# Single mutations in an antibody Fv against a YlxR domain-containing protein

The starting design was an antibody Fv whose heavy chain (HC) and light chain (LC) both rested on the target, a YlxR domain-containing protein. All structures and binding outcomes were computed, and none was tested by experiment.

Target sequence: MKKKKKVPERKCVITNEMKPKKDLIRIVRNKEGEVFVDETGKKNGRGAYLSKDKSVIEQARKTGILNKTLNAEISPTIYDELEALVEGD

Starting design: VH: EVQLVESGGGLVQPGGSLRLSCAASGYVFEYYSIHWVRQAPGKGLEWVARVDPLRGRTSYNQKFKGRFTLSVDNSKNTAYLQMNSLRAEDTAVYYCARGWLDWWGQGTLVTVSS VL: DIQMTQSPSSLSASVGDRVTITCRSSQSIITSEGRNRLHWYQQKPGKAPKLLIYTASRLQSGVPSRFSGSGSGTDFTLTISSLQPEDFATYFCSQNLKGLVTFGQGTKVEIK

Computed backbone of the complex, before any changes:
């Protein structure tokens, strides 16, 4: 019998729903204050998670919740990258 | 819709003071910085300062250090630029702008005339 | 302080012309994650500036595709592929590395 593995979950900052990490995108602010999309899930820094959902990303862009969550001014390029990740299958 | 409205400009004598206001609406004020940028008649753009409303942190162009002070009132969604010891070369249109300078107000004219 | 130098200071061109404006920074404006902190603005007489291009090459929403940006590090270019009458304006570059902002001196584009 193969051992059952526990799937880590995180909260989407827009929906407040817990989801498996594989269903979320991590956005990180590193110690230098640079904000980037962390596709590995392992980059050092303060992180926030968004559902892989077009409407969630649009709501994050509109509300600015990541600015609050990461205590940083989020580059518009971050939202372009997030949109690209969910528009591709 | 995001709106930024400057007010408080006018005619002032050298050595005088003015306080400019930037009233913001259409977004969550605390989530975005506010910048002040000025433009002297016929001249280019000059960044003055920024304030982060959530924590009140400020950054200044060193040219204006000690004469200009930014503040916010989060209850009114308003940022302020206090300008002291004004000089003729401070004559300009003063704009406020949000965040990545993607939204700008219409500007308010400050004239410092001896 | 990071100085931004634009060239030319002014130009005259005809409708349909390809227009190129350059911007040079006194030091590299790339972040540790490889993003250029270079932005382009358009300003028409009596109006506030309008963001055209962010992060060197990304087109702001609602900006016509005839505008494009390129370059990296210290040398950047704004291109208008086919000048239109509404493009008569002054264009500024800016940098916002490390929380401070500086602008180029501007380039006035006049229609012949």
């Amino acid at each position: 019998m193969k051992k059952k593995k526990k799937v880590p979950e995180r909260k989407c900052v827009i929906t407040n729903e817990m989801k498996p990490k594989k269903d979320l995108i991590r956005i990180v602010r590193n110690k230098e204050g640079e904000v980037f999309v962390d596709e590995t899930g392992k980059k050092n820094g303060r992180g926030a998670y968004l559902s892989k959902d077009k409407s969630v990303i649009e709501q994050a862009r509109k509300t600015g919740i990541l600015n609050k969550t990461l205590n940083a001014e989020i580059s518009p390029t971050i939202y372009d990258e997030l949109e690209a990740l969910v528009e591709g299958d | 819709e995001v709106q930024l409205v400057e007010s408080g400009g006018g005619l002032v004598q050298p050595g005088g003071s003015l306080r400019l206001s930037c009233a913001a609406s259409g977004y969550v004020f605390e989530y975005y910085s506010i910048h002040w940028v000025r433009q002297a008649p016929g001249k280019g753009l000059e960044w003055v300062a920024r304030v982060d409303p959530l924590r009140g942190r400020t950054s200044y162009n060193q040219k204006f250090k000690g004469r200009f002070t930014l503040s916010v009132d989060n209850s009114k969604n308003t940022a302020y630029l206090q300008m002291n010891s004004l000089r003729a070369e401070d004559t300009a249109v003063y704009y406020c702008a949000r965040g990545w300078l993607d939204w700008w107000g219409q500007g308010t004219l400050v004239t410092v005339s001896s | 302080d990071i100085q931004m130098t634009q060239s030319p200071s002014s130009l005259s061109a005809s409708v349909g012309d390809r227009v190129t404006i350059t911007c040079r920074s006194s030091q590299s404006i790339i972040t540790s994650e490889g993003r250029n902190r270079l932005h382009w603005y358009q300003q028409k007489p009596g109006k506030a500036p309008k963001l055209l291009i962010y992060t060197a090459s990304r087109l702001q929403s609602g900006v016509p595709s005839r505008f494009s940006g390129s370059g990296s590090g210290t040398d950047f270019t704004l291109t208008i592929s086919s000048l239109q009458p509404e493009d008569f304006a002054t264009y500024f570059c800016s940098q916002n590395l490390k929380g401070l902002v500086t602008f180029g001196q501007g380039t006035k584009v006049e229609i012949k």

Numbering is sequential along each chain, and residues without an HC or LC prefix belong to the target. HC Y31 and HC Y32 lay against G64, HC S33 hydrogen-bonded to E73, and HC W100 covered E73 through P76. The first LC loop met the strand carrying E34 and F36, while the second faced the helix carrying T77 and D80.

## Round 1: LC Y54D

Framework residue LC Y54, which lay against P76 and hydrogen-bonded to D80, became aspartate. On assessment, the mutation appeared to help predicted binding, and it entered the parent sequence.

The aspartate hydrogen-bonded to T77. LC S32 gained a hydrogen bond to N30 and LC E33 one to E34, while LC R35 lost its links to E34 and V35. The shorter side chain may have let the light chain settle differently.

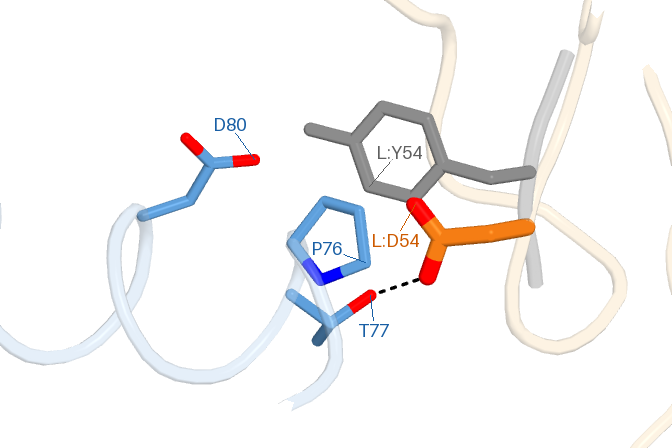
LC Y54D near P76, T77 and D80, with the old side chain gray, the new one orange and target residues blue. Throughout, dashed lines are the polar contacts of just the one model drawn; the description keeps to bonds found in a majority of the models.

## Round 2: LC T31Y

LC T31, which touched and hydrogen-bonded to E34, became tyrosine. With this mutation in place, predicted binding fell. The ring lay against E32 and E34 without the hydrogen bond, suggesting that a closely held hydroxyl mattered more than added surface.

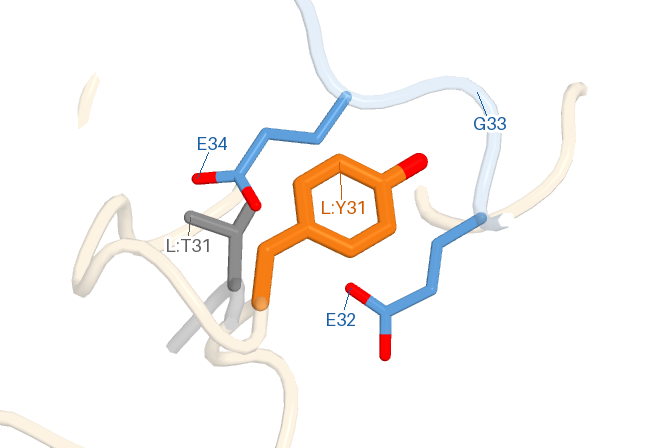
LC T31Y beside target E32, G33 and E34.

## Round 3: HC G99R

Arginine replaced HC G99, which only grazed E73. The variant was predicted to be strongly affinity-reducing. The arginine could not be placed reliably; there may be too little room for it beside HC W100.

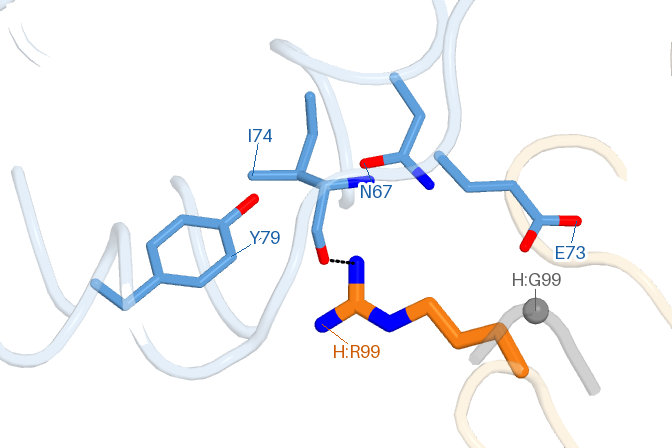
HC G99R with target N67, E73, I74 and Y79.

## Round 4: HC Y31E

HC Y31, which covered G64, I65 and K68 and bonded to N67 through its backbone, became glutamate. In the prediction, this appeared to hurt binding severely. The glutamate kept most contacts and hydrogen-bonded to the K68 backbone, but lost I65. A charged group was probably a poor substitute for the broad aromatic face.

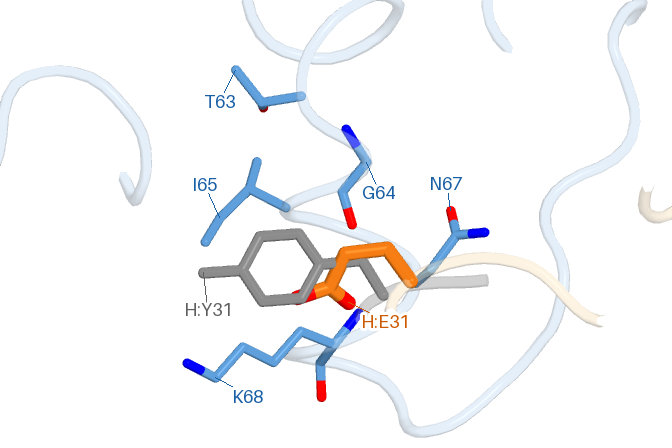
HC Y31E against target G64, I65, N67 and K68.

## Round 5: LC E33F

LC E33 lay against E34 and F36, bonded to E34 through its backbone and formed a salt bridge with K43. With phenylalanine in its place, predicted binding fell sharply. The ring's position was too uncertain to interpret, although it could not have kept the salt bridge.

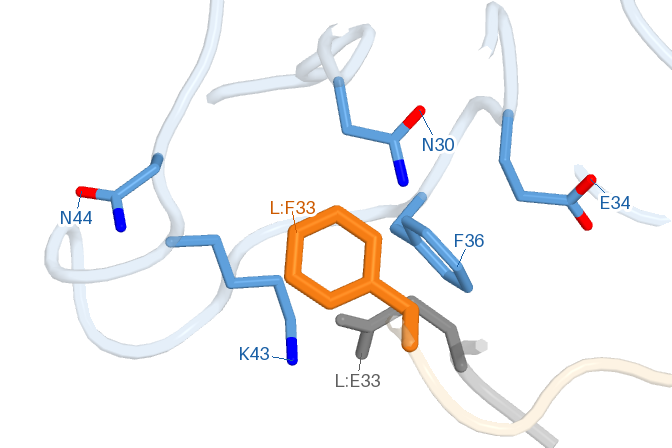
LC E33F near target E34, F36 and K43.

## Round 6: LC E33K

The same glutamate, the partner of K43, became lysine. This was an affinity-reducing change in the modelled complex. Lysine preserved the E34 and F36 contacts but not the salt bridge. LC R35 paired with E34, and LC S32 released N30. Placing a positive charge near K43 was the likely cost.

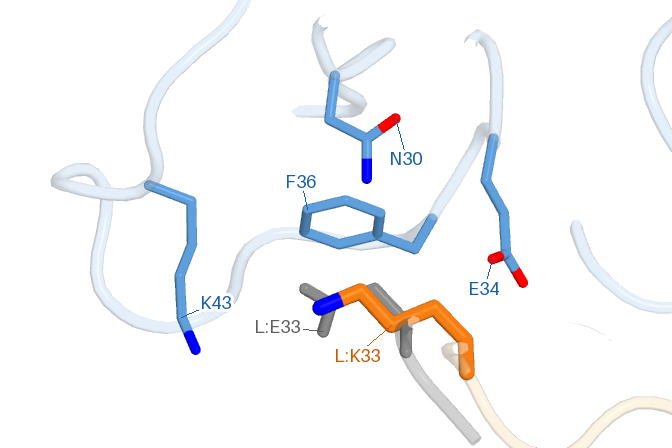
LC E33K with target N30, E34, F36 and K43.

## Round 7: LC S32Q

Glutamine replaced LC S32, which hydrogen-bonded to N30, E32 and E34. The mutation appeared neutral for predicted binding and was not kept. Only a backbone hydrogen bond to E32 was present afterward, so the serine's network probably contributed little overall.

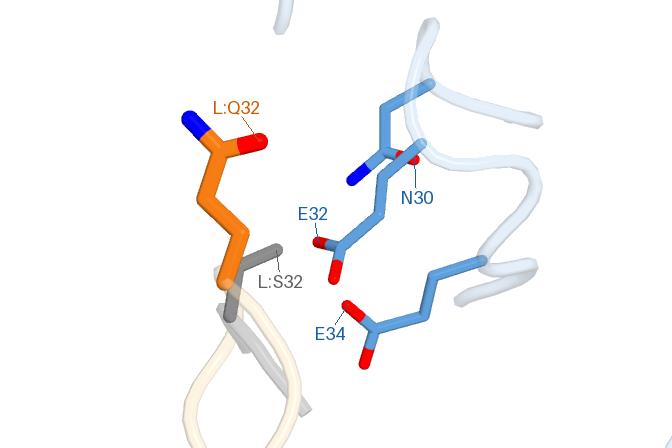
LC S32Q beside target N30, E32 and E34.

## Round 8: HC L54P

HC L54, in marginal contact with K68, became proline. With proline in place, predicted binding rose, and the mutation joined the parent sequence.

The proline made no consistent target contact. HC Y31 reached T63 and LC R58 reached E81, while HC R55 lost its contacts with N71. Proline restricts the backbone, so the benefit may have come indirectly through loop shape.

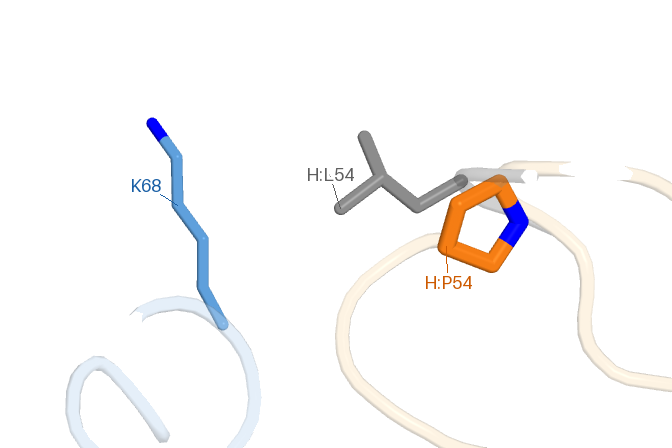
HC L54P near target K68.

## Round 9: HC S33A

HC S33, hydrogen-bonded to E73 through both backbone and side chain, became alanine. The variant was computed to be affinity-reducing. Alanine still touched E73 and kept the backbone bond, pointing to the missing bond between hydroxyl and carboxylate as the cause.

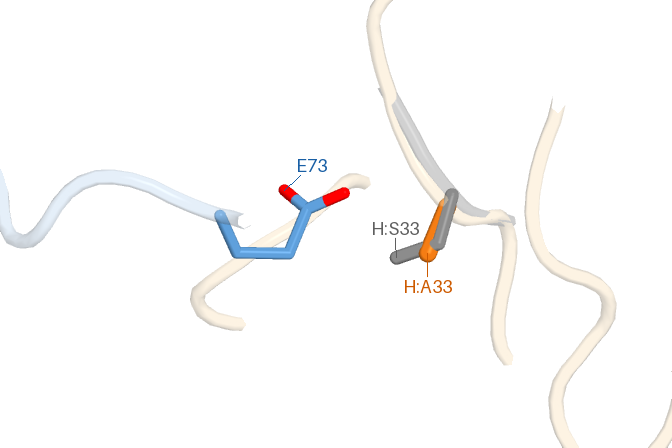
HC S33A beside target E73.

## Round 10: HC Y31N

Asparagine replaced HC Y31, which now lay across T63, G64, I65 and K68. This appeared to hurt predicted binding. Asparagine hydrogen-bonded to the T63 and G64 backbones but gave up I65 and K68. As with glutamate, new polar bonds seemingly could not repay the lost ring packing.

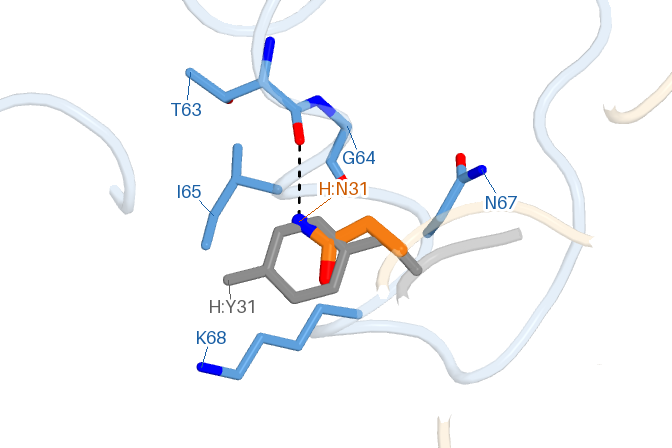
HC Y31N against target T63, G64, I65 and K68.

## Round 11: LC D54L

LC D54, hydrogen-bonded to S75 and T77, became leucine. With leucine in place, predicted binding stayed about level, and the parent sequence kept aspartate. Leucine rested against P76 and T77, so nonpolar contact may have offset the lost hydrogen bonds.

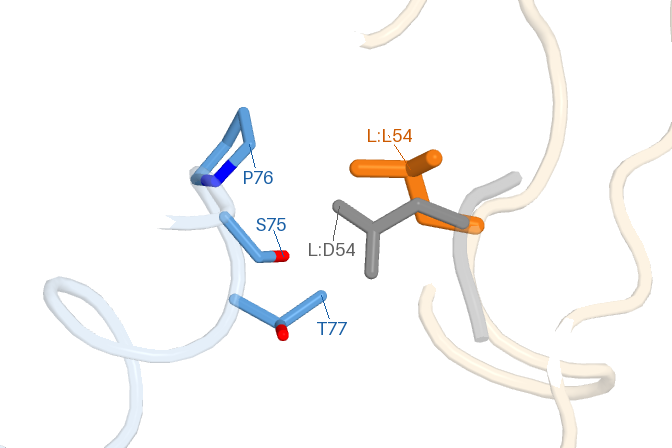
LC D54L beside target S75, P76 and T77.

## Round 12: LC R35G

Glycine replaced LC R35, which formed a salt bridge with E81. The change was predicted to reduce affinity. Glycine merely brushed E34, and the loss of a positive charge facing this acidic surface was the probable reason.

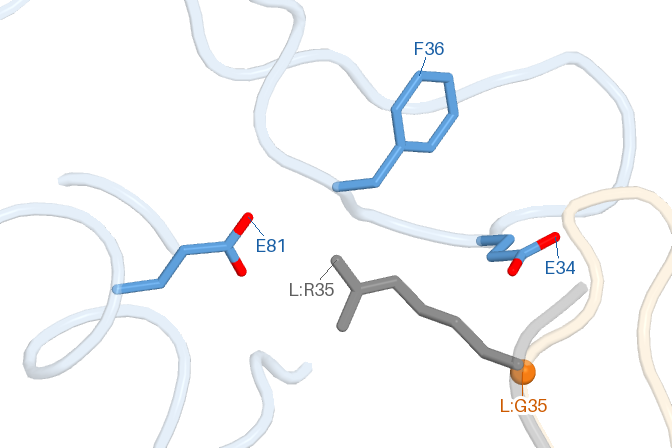
LC R35G with target E34, F36 and E81.

## Round 13: HC Y32F

HC Y32, which rested against G64 and N67, became phenylalanine. The mutation appeared to help modelled binding and was carried into the parent sequence.

The ring kept both contacts and added T63. Among other shifts, LC Q60 met P76, while HC Y31 left T63 and HC D102 eased away from P76. Removing the hydroxyl, which had no evident target partner in the parent sequence, may have let the ring sit more snugly.

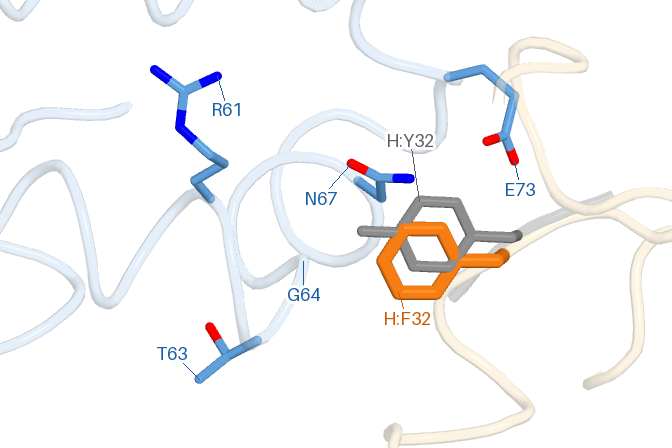
HC Y32F against target T63, G64 and N67.

## Round 14: LC E33G

LC E33, still touching E34 and F36 and paired with K43, became glycine. With glycine in place, predicted binding fell steeply. Only the backbone bond to E34 survived. Together with the milder loss for lysine, this suggested that both packing and charge mattered, though added loop flexibility may have contributed.

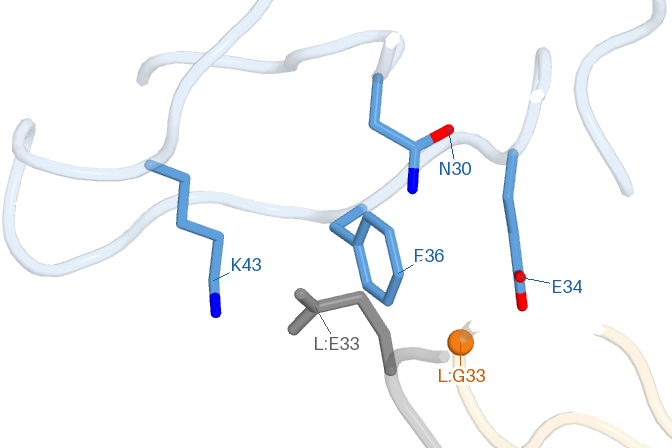
LC E33G near target E34, F36 and K43.

## Round 15: LC D54I

Isoleucine replaced LC D54, which hydrogen-bonded to S75 and to the side chain and backbone of T77. The variant was affinity-reducing in the prediction. Isoleucine touched only P76, whereas leucine, in an earlier parent sequence, had also reached T77. Branching close to the backbone may have fitted less well.

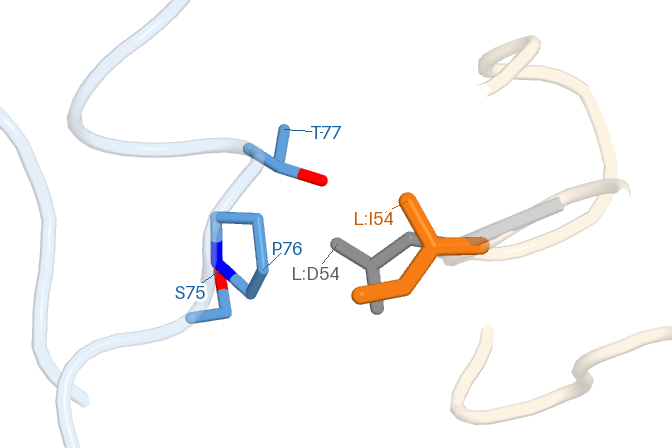
LC D54I beside target S75, P76 and T77.

## Round 16: HC W100T

HC W100, which spanned E73, I74, S75 and P76, became threonine. This appeared to hurt predicted binding greatly. Threonine scarcely reached any of the four, implying that the large indole ring supplied central packing.

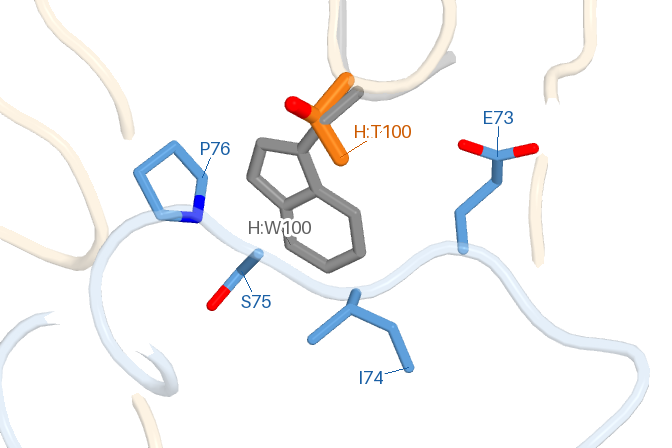
HC W100T with target E73 through P76.

## Round 17: HC D102L

HC D102, now only skimming P76, became leucine. With this mutation in place, computed binding fell. Leucine found no lasting target contact, and LC D54 lost its bond to S75 amid other gains and losses. The contacts offered no clear explanation.

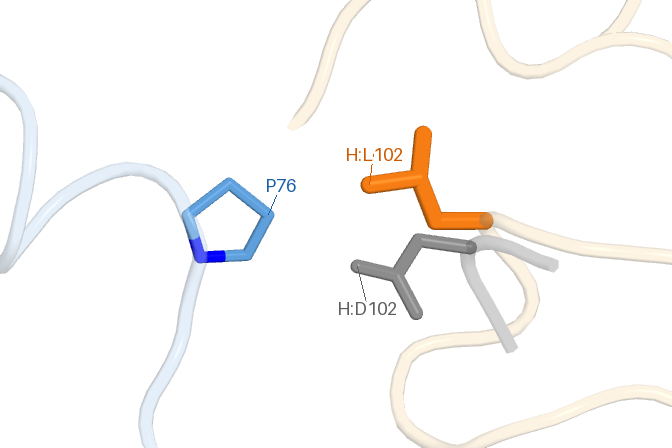
HC D102L near target P76.

## Round 18: LC D54Y

LC D54, bonded to S75 and T77, was returned to tyrosine. The reversion was predicted to be affinity-reducing. Tyrosine lay against P76, T77 and D80 and again hydrogen-bonded to D80. LC R35 regained its bond to V35 and LC S32 lost N30, reversing two shifts from round 1. This supported the idea that the bulky ring seated the light chain less favorably.

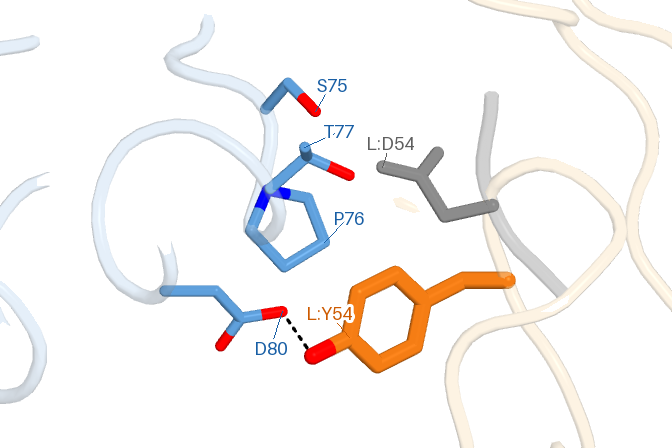
LC D54Y beside target S75, P76, T77 and D80.

## The final design

The best design carried LC Y54D, HC L54P and HC Y32F. It was predicted to bind far better than the starting design, and its interface was modelled with confidence.

Final sequence: VH: EVQLVESGGGLVQPGGSLRLSCAASGYVFEYFSIHWVRQAPGKGLEWVARVDPPRGRTSYNQKFKGRFTLSVDNSKNTAYLQMNSLRAEDTAVYYCARGWLDWWGQGTLVTVSS VL: DIQMTQSPSSLSASVGDRVTITCRSSQSIITSEGRNRLHWYQQKPGKAPKLLIDTASRLQSGVPSRFSGSGSGTDFTLTISSLQPEDFATYFCSQNLKGLVTFGQGTKVEIK

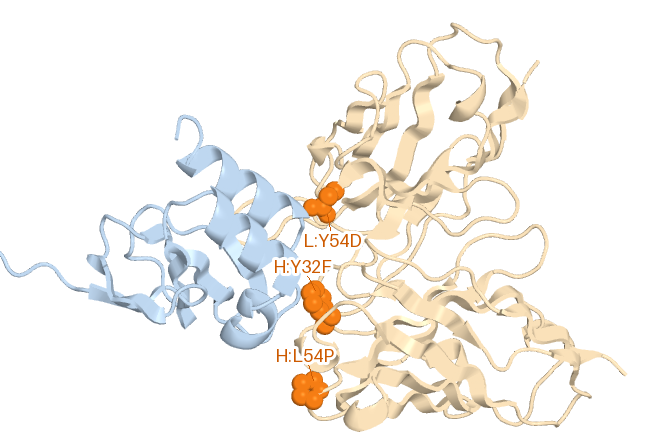
The final complex, with the target pale blue, the binder pale orange and side chains that differ from the start as orange spheres.

## What the predictions favored

On the heavy chain, the predictions favored aromatic packing: HC W100 across E73 through P76, HC Y31 on G64, I65 and K68, and phenylalanine over tyrosine at HC 32. They also favored a small hydroxyl at HC 33 to bond with E73, and proline over leucine at HC 54, probably for loop shape.

On the light chain, they favored matched polar groups: a hydroxyl at LC 31 for E34, a glutamate at LC 33 that reached both F36 and K43, and arginine at LC 35 opposite E81. LC 54 suited aspartate, bonded to S75 and T77, or about equally leucine. LC 32 tolerated glutamine.

The largest predicted losses came from shrinking HC W100, putting arginine at HC 99 or glutamate at HC 31, and replacing LC E33 with glycine or phenylalanine. The predictions also argued against lysine at LC 33, tyrosine or isoleucine at LC 54, asparagine at HC 31 and leucine at HC 102.